The target was a DUF3846 domain-containing protein from Bacillales.

Target sequence: MNVYAINFNTKTFKIEADVHEIEYNNLDEQYEKLVELLNAEGLDVIDYNDDIAILVDDRGFEKKNNPVFEVKTEDNISCQLAGKLLFVRNIYNEESTDFGSITPQDVFHLKNNLLIALTGVLENTL

Starting minibinder sequence: MKTLEELLEFLKSNFKTTERKVKIDGKDVTLYIVEFEELQFTLIVFEDTGDARANNYGGPPLFNLTLKELIDKINKGEFFRELEEYRKRR

The two are predicted to dock like this:
Amino acid sequence: MNVYAINFNTKTFKIEADVHEIEYNNLDEQYEKLVELLNAEGLDVIDYNDDIAILVDDRGFEKKNNPVFEVKTEDNISCQLAGKLLFVRNIYNEESTDFGSITPQDVFHLKNNLLIALTGVLENTL
Amino acid sequence: MKTLEELLEFLKSNFKTTERKVKIDGKDVTLYIVEFEELQFTLIVFEDTGDARANNYGGPPLFNLTLKELIDKINKGEFFRELEEYRKRR
């Protein structure tokens, strides 16, 4: 599956926005690959719109040097998110919502419409 | 305009600007979150050198500019015109 990723590189002070391809044989492996891509142990889901989900480290605010982004959903709900952001498709089934590939059209839509800004970087003194 | 000080004075005079001091990878940095209507961008100022960079991550208008590039775009009337054009399309 293709994943659109946004990160702030604290070493170079530059935006990184790229499409990554991950391969998996089942949904458990998909989850593990997504969490690995986040450099995380678990993830949270925030819907940008019905079709596009944002995946983020569920403990992102606990990690030193994680960027903090303010993101607005397509319906203008503001969210504070910490760490790398992954954009994937929502696939709706009767019993679950699954993740699917972000498309080139989705990436163009995000590049033209996503309201996002760097609002901080976490200082972890522990 | 030519300097970071002139740029900051211009931004603070014309836009809502939130200042946040942080330490990033051992470096003292000041973030200026600049609001232009419903849009926002972040100016990153490196306190040790006085250099800066403007970033807008993965969304419109997509940019990652040095201080010189940002000042040049503002002086040419391109930076805020591009932001305004984006805002009107939304």
């Amino acid at each position: 599956m293709n994943v659109y990723a946004i990160n702030f590189n604290t070493k170079t002070f530059k935006i990184e926005a790229d499409v990554h391809e991950i391969e998996y044989n089942n949904l458990d492996e998909q989850y593990e690959k997504l969490v690995e891509l986040l450099n995380a142990e678990g993830l949270d889901v925030i819907d940008y719109n019905d079709d596009i989900a944002i995946l983020v480290d569920d403990r992102g605010f606990e990690k030193k040097n994680n960027p903090v982004f303010e993101v607005k959903t397509e319906d203008n709900i503001s969210c504070q998110l910490a760490g790398k952001l992954l954009f994937v498709r929502n696939i709706y089934n009767e019993e679950s919502t699954d993740f699917g590939s972000i498309t080139p059209q989705d990436v163009f839509h995000l590049k033209n419409n996503l309201l996002i800004a760097l609002t901080g970087v976490l200082e972890n003194t522990l | 305009m030519k300097t970071l000080e002139e740029l900051l004075e211009f931004l603070k005079s014309n836009f809502k600007t939130t200042e946040r001091k942080v330490k990033i990878d051992g470096k003292d940095v000041t973030l200026y979150i600049v609001e232009f209507e419903e849009l926002q961008f972040t100016l990153i100022v490196f306190e040790d050198t006085g250099d800066a960079r403007a970033n807008n991550y993965g969304g419109p208008p997509l940019f990652n500019l040095t201080l010189k590039e940002l000042i040049d775009k503002i002086n040419k009337g391109e930076f805020f015109r591009e932001l305004e054009e984006y805002r009107k399309r939304r």

Binding was never measured; all structures and effects described here were computed predictions.

The first candidate combined L31D, Y57T and N64Q, and predicted affinity was sharply reduced. In the starting binder, L31 lay against target G120, loop residue Y57 against target I6, I15 and I116, and N64 against target K14. The variant could not be placed reliably on the target. Loss of hydrophobic surface was a plausible cause, although no single substitution could be blamed. The starting sequence remained the working design.

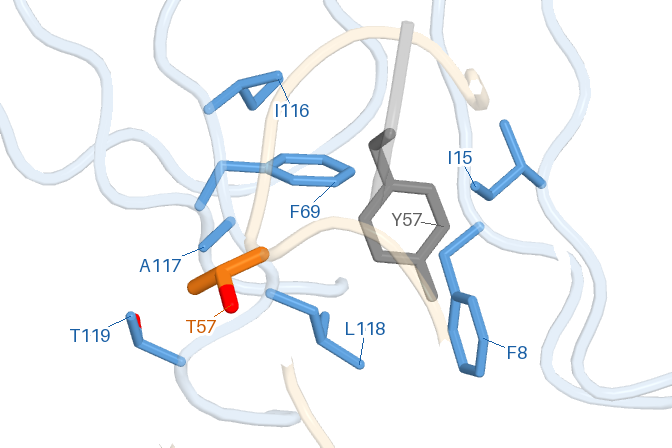
Y57T overlaid on the earlier pose, with the old side chain gray, the new one orange, and target residues, including I15 and I116, blue. The close-ups each come from a single predicted structure, whose polar contacts are dashed; only those that persist from model to model count as bonds in the text.

When V22M was applied, contact with the target was predicted to strengthen greatly. Valine, on the binder's first strand, had only grazed target V121 and E123, whereas methionine packed against both and against G120. Its longer, flexible side chain probably filled space that valine could not reach. Elsewhere, binder Y86 gained a hydrogen bond to the target L114 backbone, and binder R90 bonded to target N76. V22M was retained.

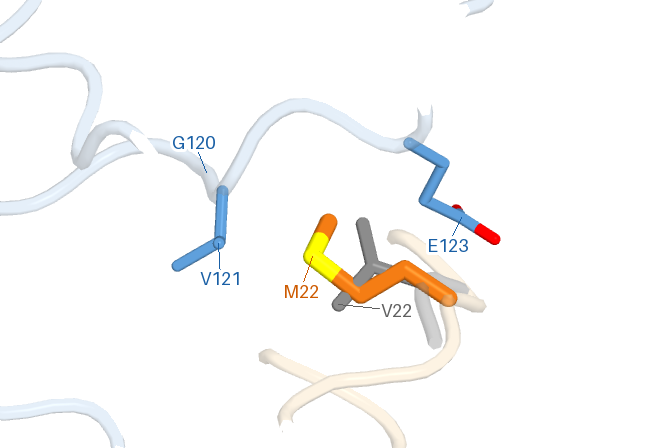
V22M beside target G120, V121 and E123.

The predicted affinity conferred by I24R fell far below that of the working design. Binder I24, also on the first strand, had rested against target T10, F13 and V121, and with arginine no dependable complex emerged. This largely nonpolar patch seemed ill suited to a long, charged side chain, and isoleucine was kept.

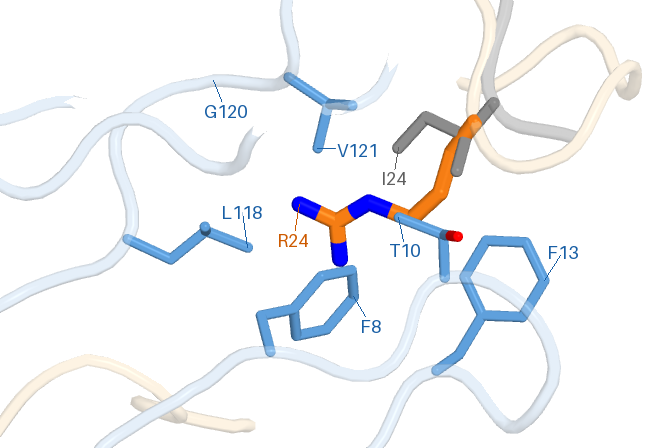
I24R overlaid on the earlier pose, near target T10, F13 and V121.

Together, E38M, F63K and Y86L were a win for predicted binding. In the binder's third helix, L86 gave up tyrosine's contacts with target N112 and L114 and settled against target L115, a natural hydrophobic partner. Binder position 38 remained marginal to the interface, and position 63 made no lasting contact as either residue. Hydrogen bonds also appeared from binder Q40 to target E70, and from binder R89 and R90 to the backbones of target N112 and E74, respectively. All three substitutions were carried forward, their separate contributions unresolved.

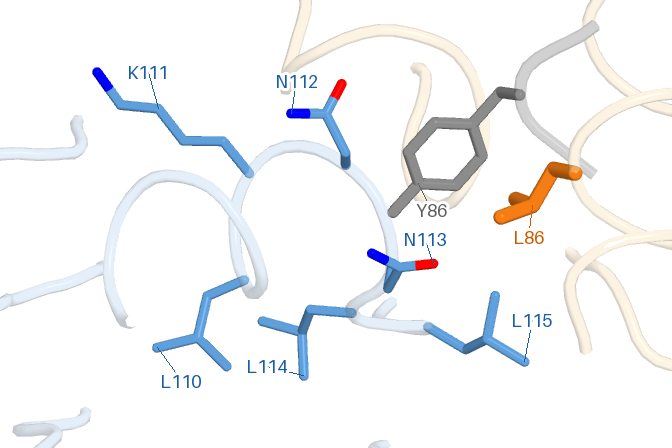
Y86L alongside target residues L110 to L115.

The modelled interface after I24S was much less stable. Serine kept the contact with target F13 but not those with T10 and V121, and the neighboring salt bridge from binder D25 to target K11 disappeared. A small, polar side chain apparently left the patch underfilled. The candidate was discarded.

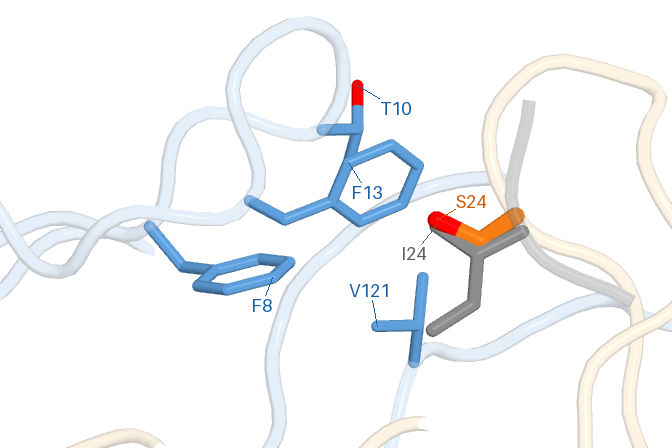
I24S with target F8, T10, F13 and V121.

Once T42Y was made, the predicted interaction was severely undermined. T42, on the binder's third strand, had formed a hydrogen bond with the backbone of target L118. The variant had no reliable binding mode, possibly because the ring was too bulky and carried its hydroxyl too far out to reproduce that bond. Threonine stayed.

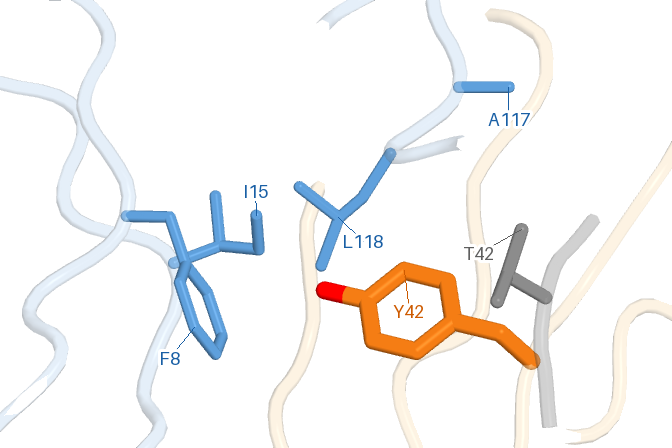
T42Y with target F8, I15, A117 and L118.

After G58Q, P61S and R90D, predicted affinity was reduced. The binder's terminal R90 had hydrogen-bonded to target N76 and the backbones of T73, E74 and N113, while lying against L115. Aspartate, which is short and cannot donate such bonds, merely brushed N113. In the binder's loop, Q58 gained a bond to the target L114 backbone, and S61 lost proline's faint contacts. Loss of the arginine network was the likeliest explanation, although it was not tested alone. None of the three was kept.

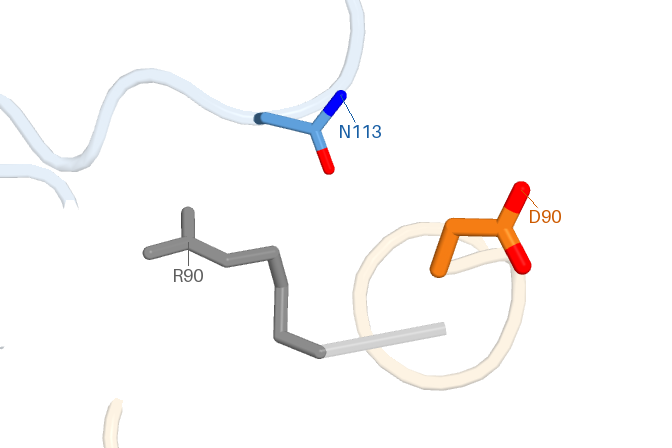
R90D near target N113, with the earlier binder overlaid on the new pose.

With L62D applied, binding was expected to persist essentially unchanged. Leucine in this binder loop had touched target I6 and I15, whereas aspartate made no sustained contact. That hydrophobic contact therefore appeared dispensable, but with nothing gained, the working design kept L62.

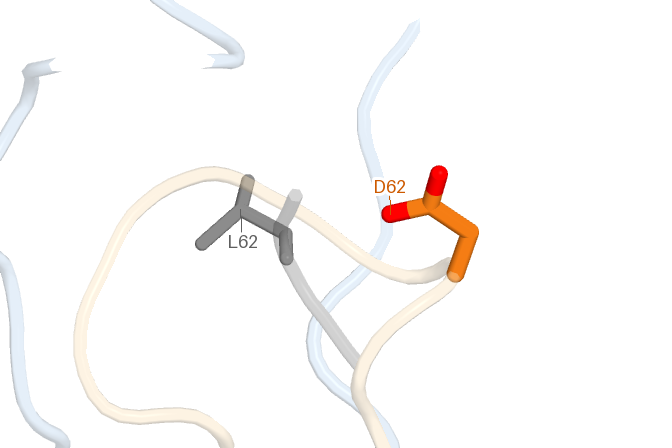
L62D with the earlier binder overlaid on the new pose and no target residue close enough to draw.

The computed affinity conferred by I24L trailed that of the working design. Leucine still met target F13 and V121 but lost T10, and binder I44 lost its contact with target F13. Because the two side chains share size and hydrophobicity, the result suggested that the position of the branch also mattered. I24 was retained.

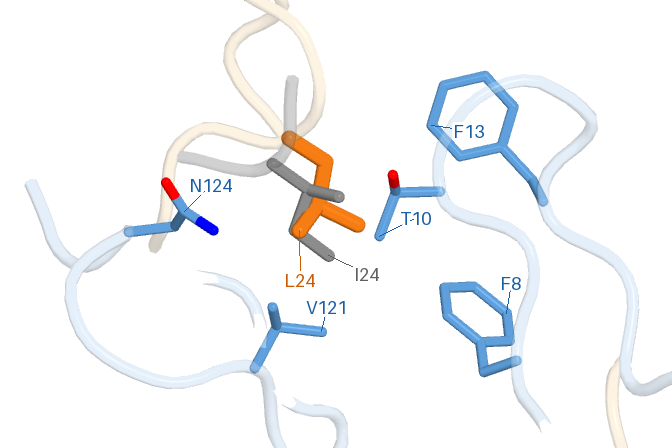
I24L among target F8, T10, F13, V121 and N124.

L39I counted as a gain for predicted binding. Both side chains, on the binder's third strand, packed against target L115, and the only other change was loss of the hydrogen bond between binder Q40 and target E70. The contacts did not explain the improvement, although isoleucine's general preference for strands may have contributed. L39I joined the working design.

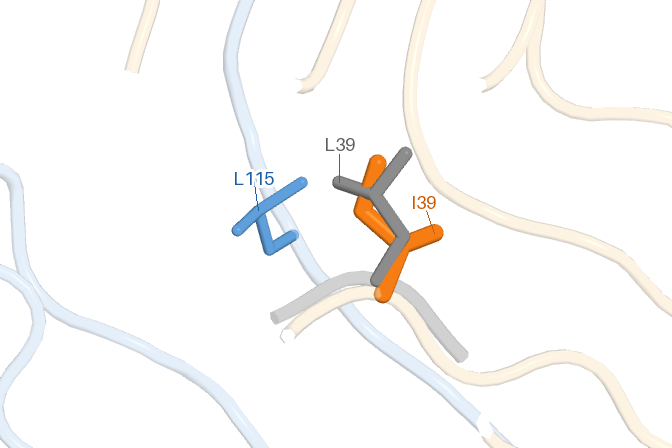
L39I beside target L115.

After R20M, D25S and R89V, the interface was predicted to be less stable. Binder R20 and R89 had hydrogen-bonded to the backbones of target T119 and N112, respectively, and their nonpolar replacements scarcely reached the target. Binder S25 exchanged the salt bridge to target K11 for hydrogen bonds to T10. The new bonds apparently did not offset the combined losses, and the set was dropped.

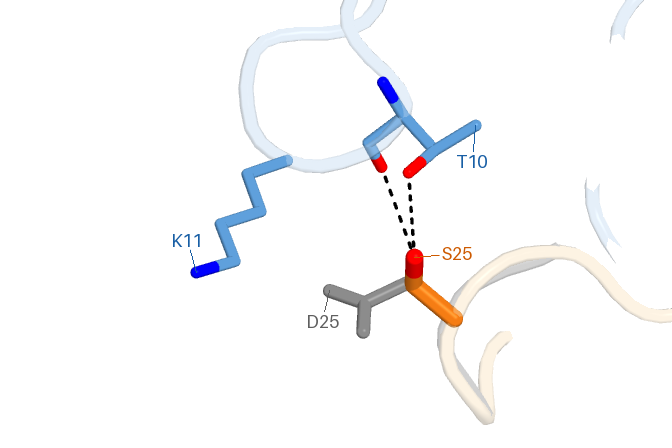
D25S beside target T10 and K11.

Once I33E, T42V and N64D were made, the modelled interaction was greatly weakened, and the binder shifted on the target. Binder position 33 moved from target T119 to A117 and the L118 backbone. Lacking a hydroxyl, binder V42 lost its bond to that backbone and leaned on target I15. Binder D64 stayed against target K14 but no longer bonded to the I15 backbone. Binder M22 also left target V121. The rearrangement obscured individual effects, and the candidate was rejected.

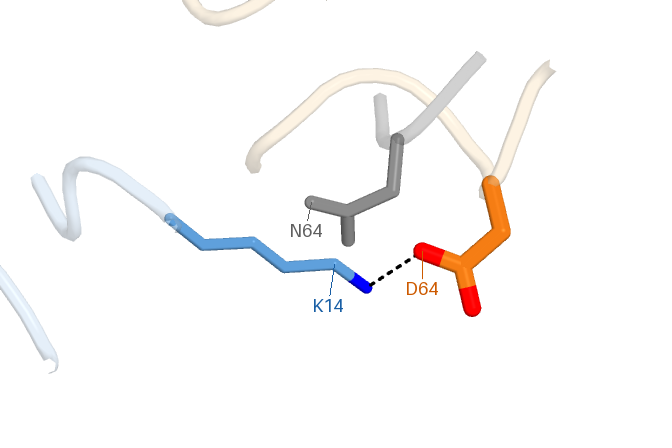
N64D near target K14, with the earlier binder overlaid on the new pose.

Predicted affinity after I24Q was much reduced. Glutamine maintained contact with target T10 and F13 and added hydrogen bonds with target N65 and E123, but it lost V121, while binder K27 lost target F13. Polar bonds seemed a poor replacement for a close hydrophobic fit here. The working design was unchanged.

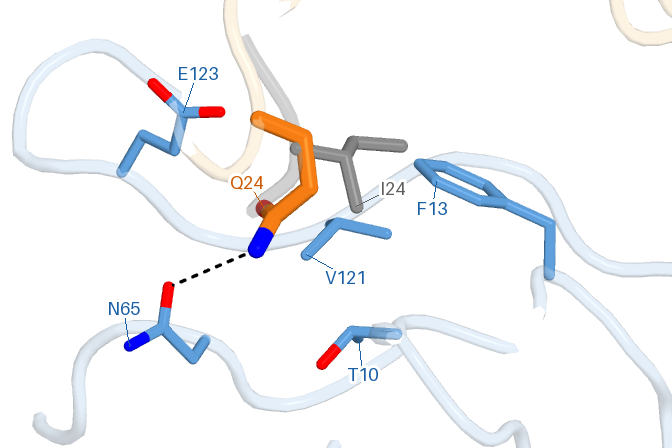
I24Q with target T10, F13, N65, V121 and E123.

When R89E was applied, contact with the target was predicted to weaken. Glutamate could not donate arginine's hydrogen bond to the target N112 backbone and only skimmed N113. Binder L86, a helical turn away, also lost target L115. The last helix probably sat less securely, despite new contacts between binder N56 and target I116. R89 was kept.

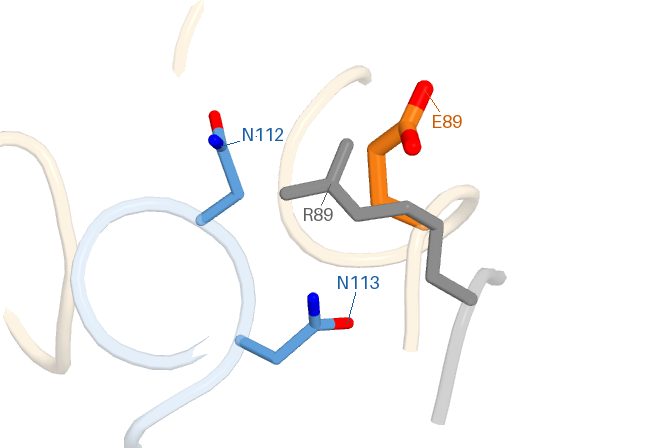
R89E near target N112 and N113.

The affinity predicted for K21F, I24F and L62V lagged far behind that of the working design. Binder F21 made no persistent contact, F24 met the same target residues as isoleucine had, and V62 moved from target I6 to I15, E16 and A17. Nearby, binder D25 lost its salt bridge to target K11, and binder K27 left target F13. The larger ring at position 24 may have displaced the adjoining loop, but the other substitutions could not be excluded. All three were discarded.

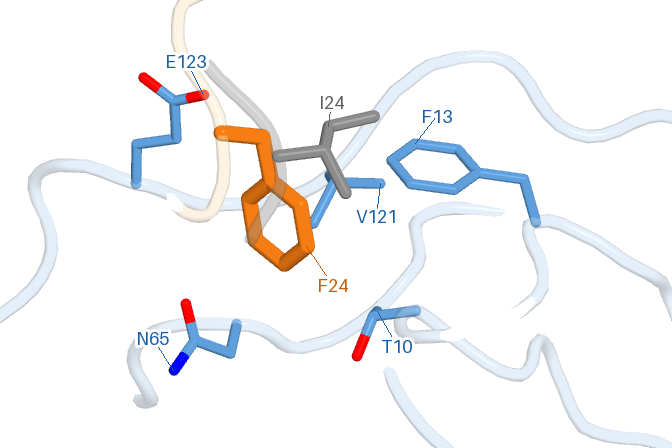
I24F with target T10, F13, N65, V121 and E123.

N64D alone was roughly neutral for predicted binding. On the binder's fifth strand, aspartate traded a hydrogen bond to the target I15 backbone for a salt bridge with target K14, plausibly an even exchange. This suggested that the earlier large loss with I33E, T42V and N64D depended on at least one of the other two substitutions. N64 remained.

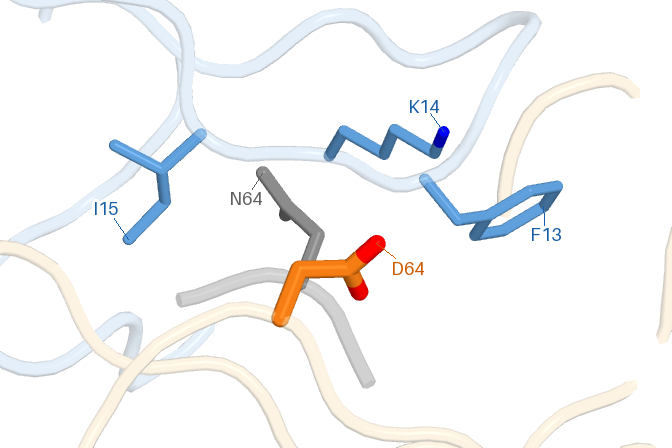
N64D with target F13, K14 and I15.

The modelled interface after Q40K was about as stable as before. Glutamine, on the binder's third strand, had made only glancing contacts, whereas lysine lay against target E70 and formed a salt bridge. The cost of removing water from both charges may have cancelled their attraction. The substitution was not adopted.

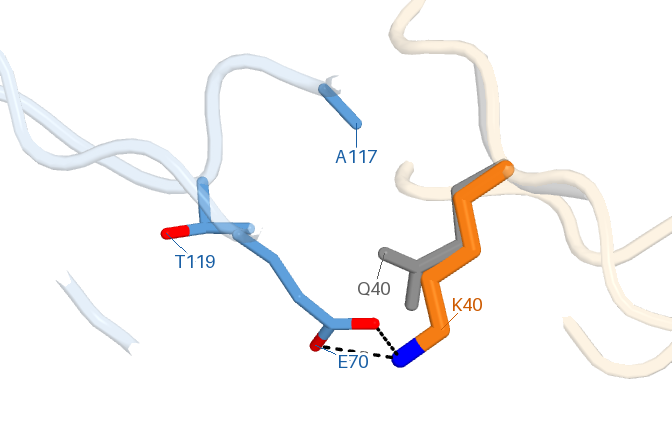
Q40K with target E70, A117 and T119.

Once N55K, G58R and P60V were introduced, the predicted interaction was badly undermined. Binder N55 had rested on target I15, G58 had lain near target L114, and P60 had met target N112. No trustworthy placement was obtained for the variant. A charge beside hydrophobic I15, or a loop reshaped by losing glycine and proline, could have been responsible. The set was not retained.

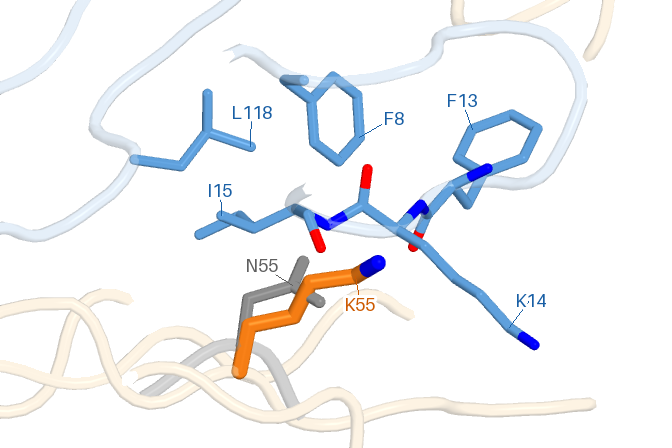
N55K overlaid on the earlier pose, near target F8, F13, K14, I15 and L118.

The best design overall carried V22M, E38M, L39I, F63K and Y86L. Its interface was modelled with confidence, and it was predicted to bind far better than the starting minibinder.

Final sequence: MKTLEELLEFLKSNFKTTERKMKIDGKDVTLYIVEFEMIQFTLIVFEDTGDARANNYGGPPLKNLTLKELIDKINKGEFFRELEELRKRR

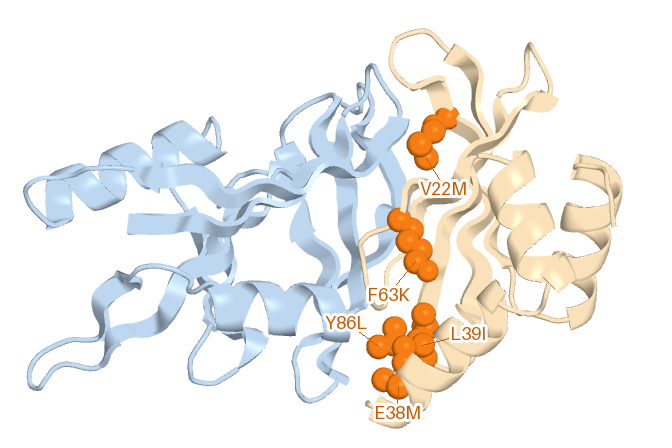
The final complex, with the target pale blue, the binder pale orange, and side chains that differ from the start shown as orange spheres.

Overall, the predictions favored closely fitted hydrophobic side chains on the binder's first strand: methionine at 22 against target G120 and V121, and isoleucine at 24 against target T10, F13 and V121. Charged or polar replacements at 24 were very costly, and even leucine fell short. Binder I44 and F46 also covered target F13, although neither was varied. Against target L115, isoleucine was preferred to leucine at binder position 39, and L86 belonged to a favorable combination.

Among polar contacts, the predictions favored side chains able to donate hydrogen bonds to the target backbone: a compact threonine at binder position 42 and arginine at 89, with arginines at 20 and 90 supported only by combined substitutions. New salt bridges from binder positions 40 and 64 brought no clear benefit, and position 62 tolerated losing its contacts. The predictions argued against a bulky ring at 42, acidic residues at the binder's C-terminal end, and the combinations tried that removed L31 and Y57 or replaced N55, G58 and P60.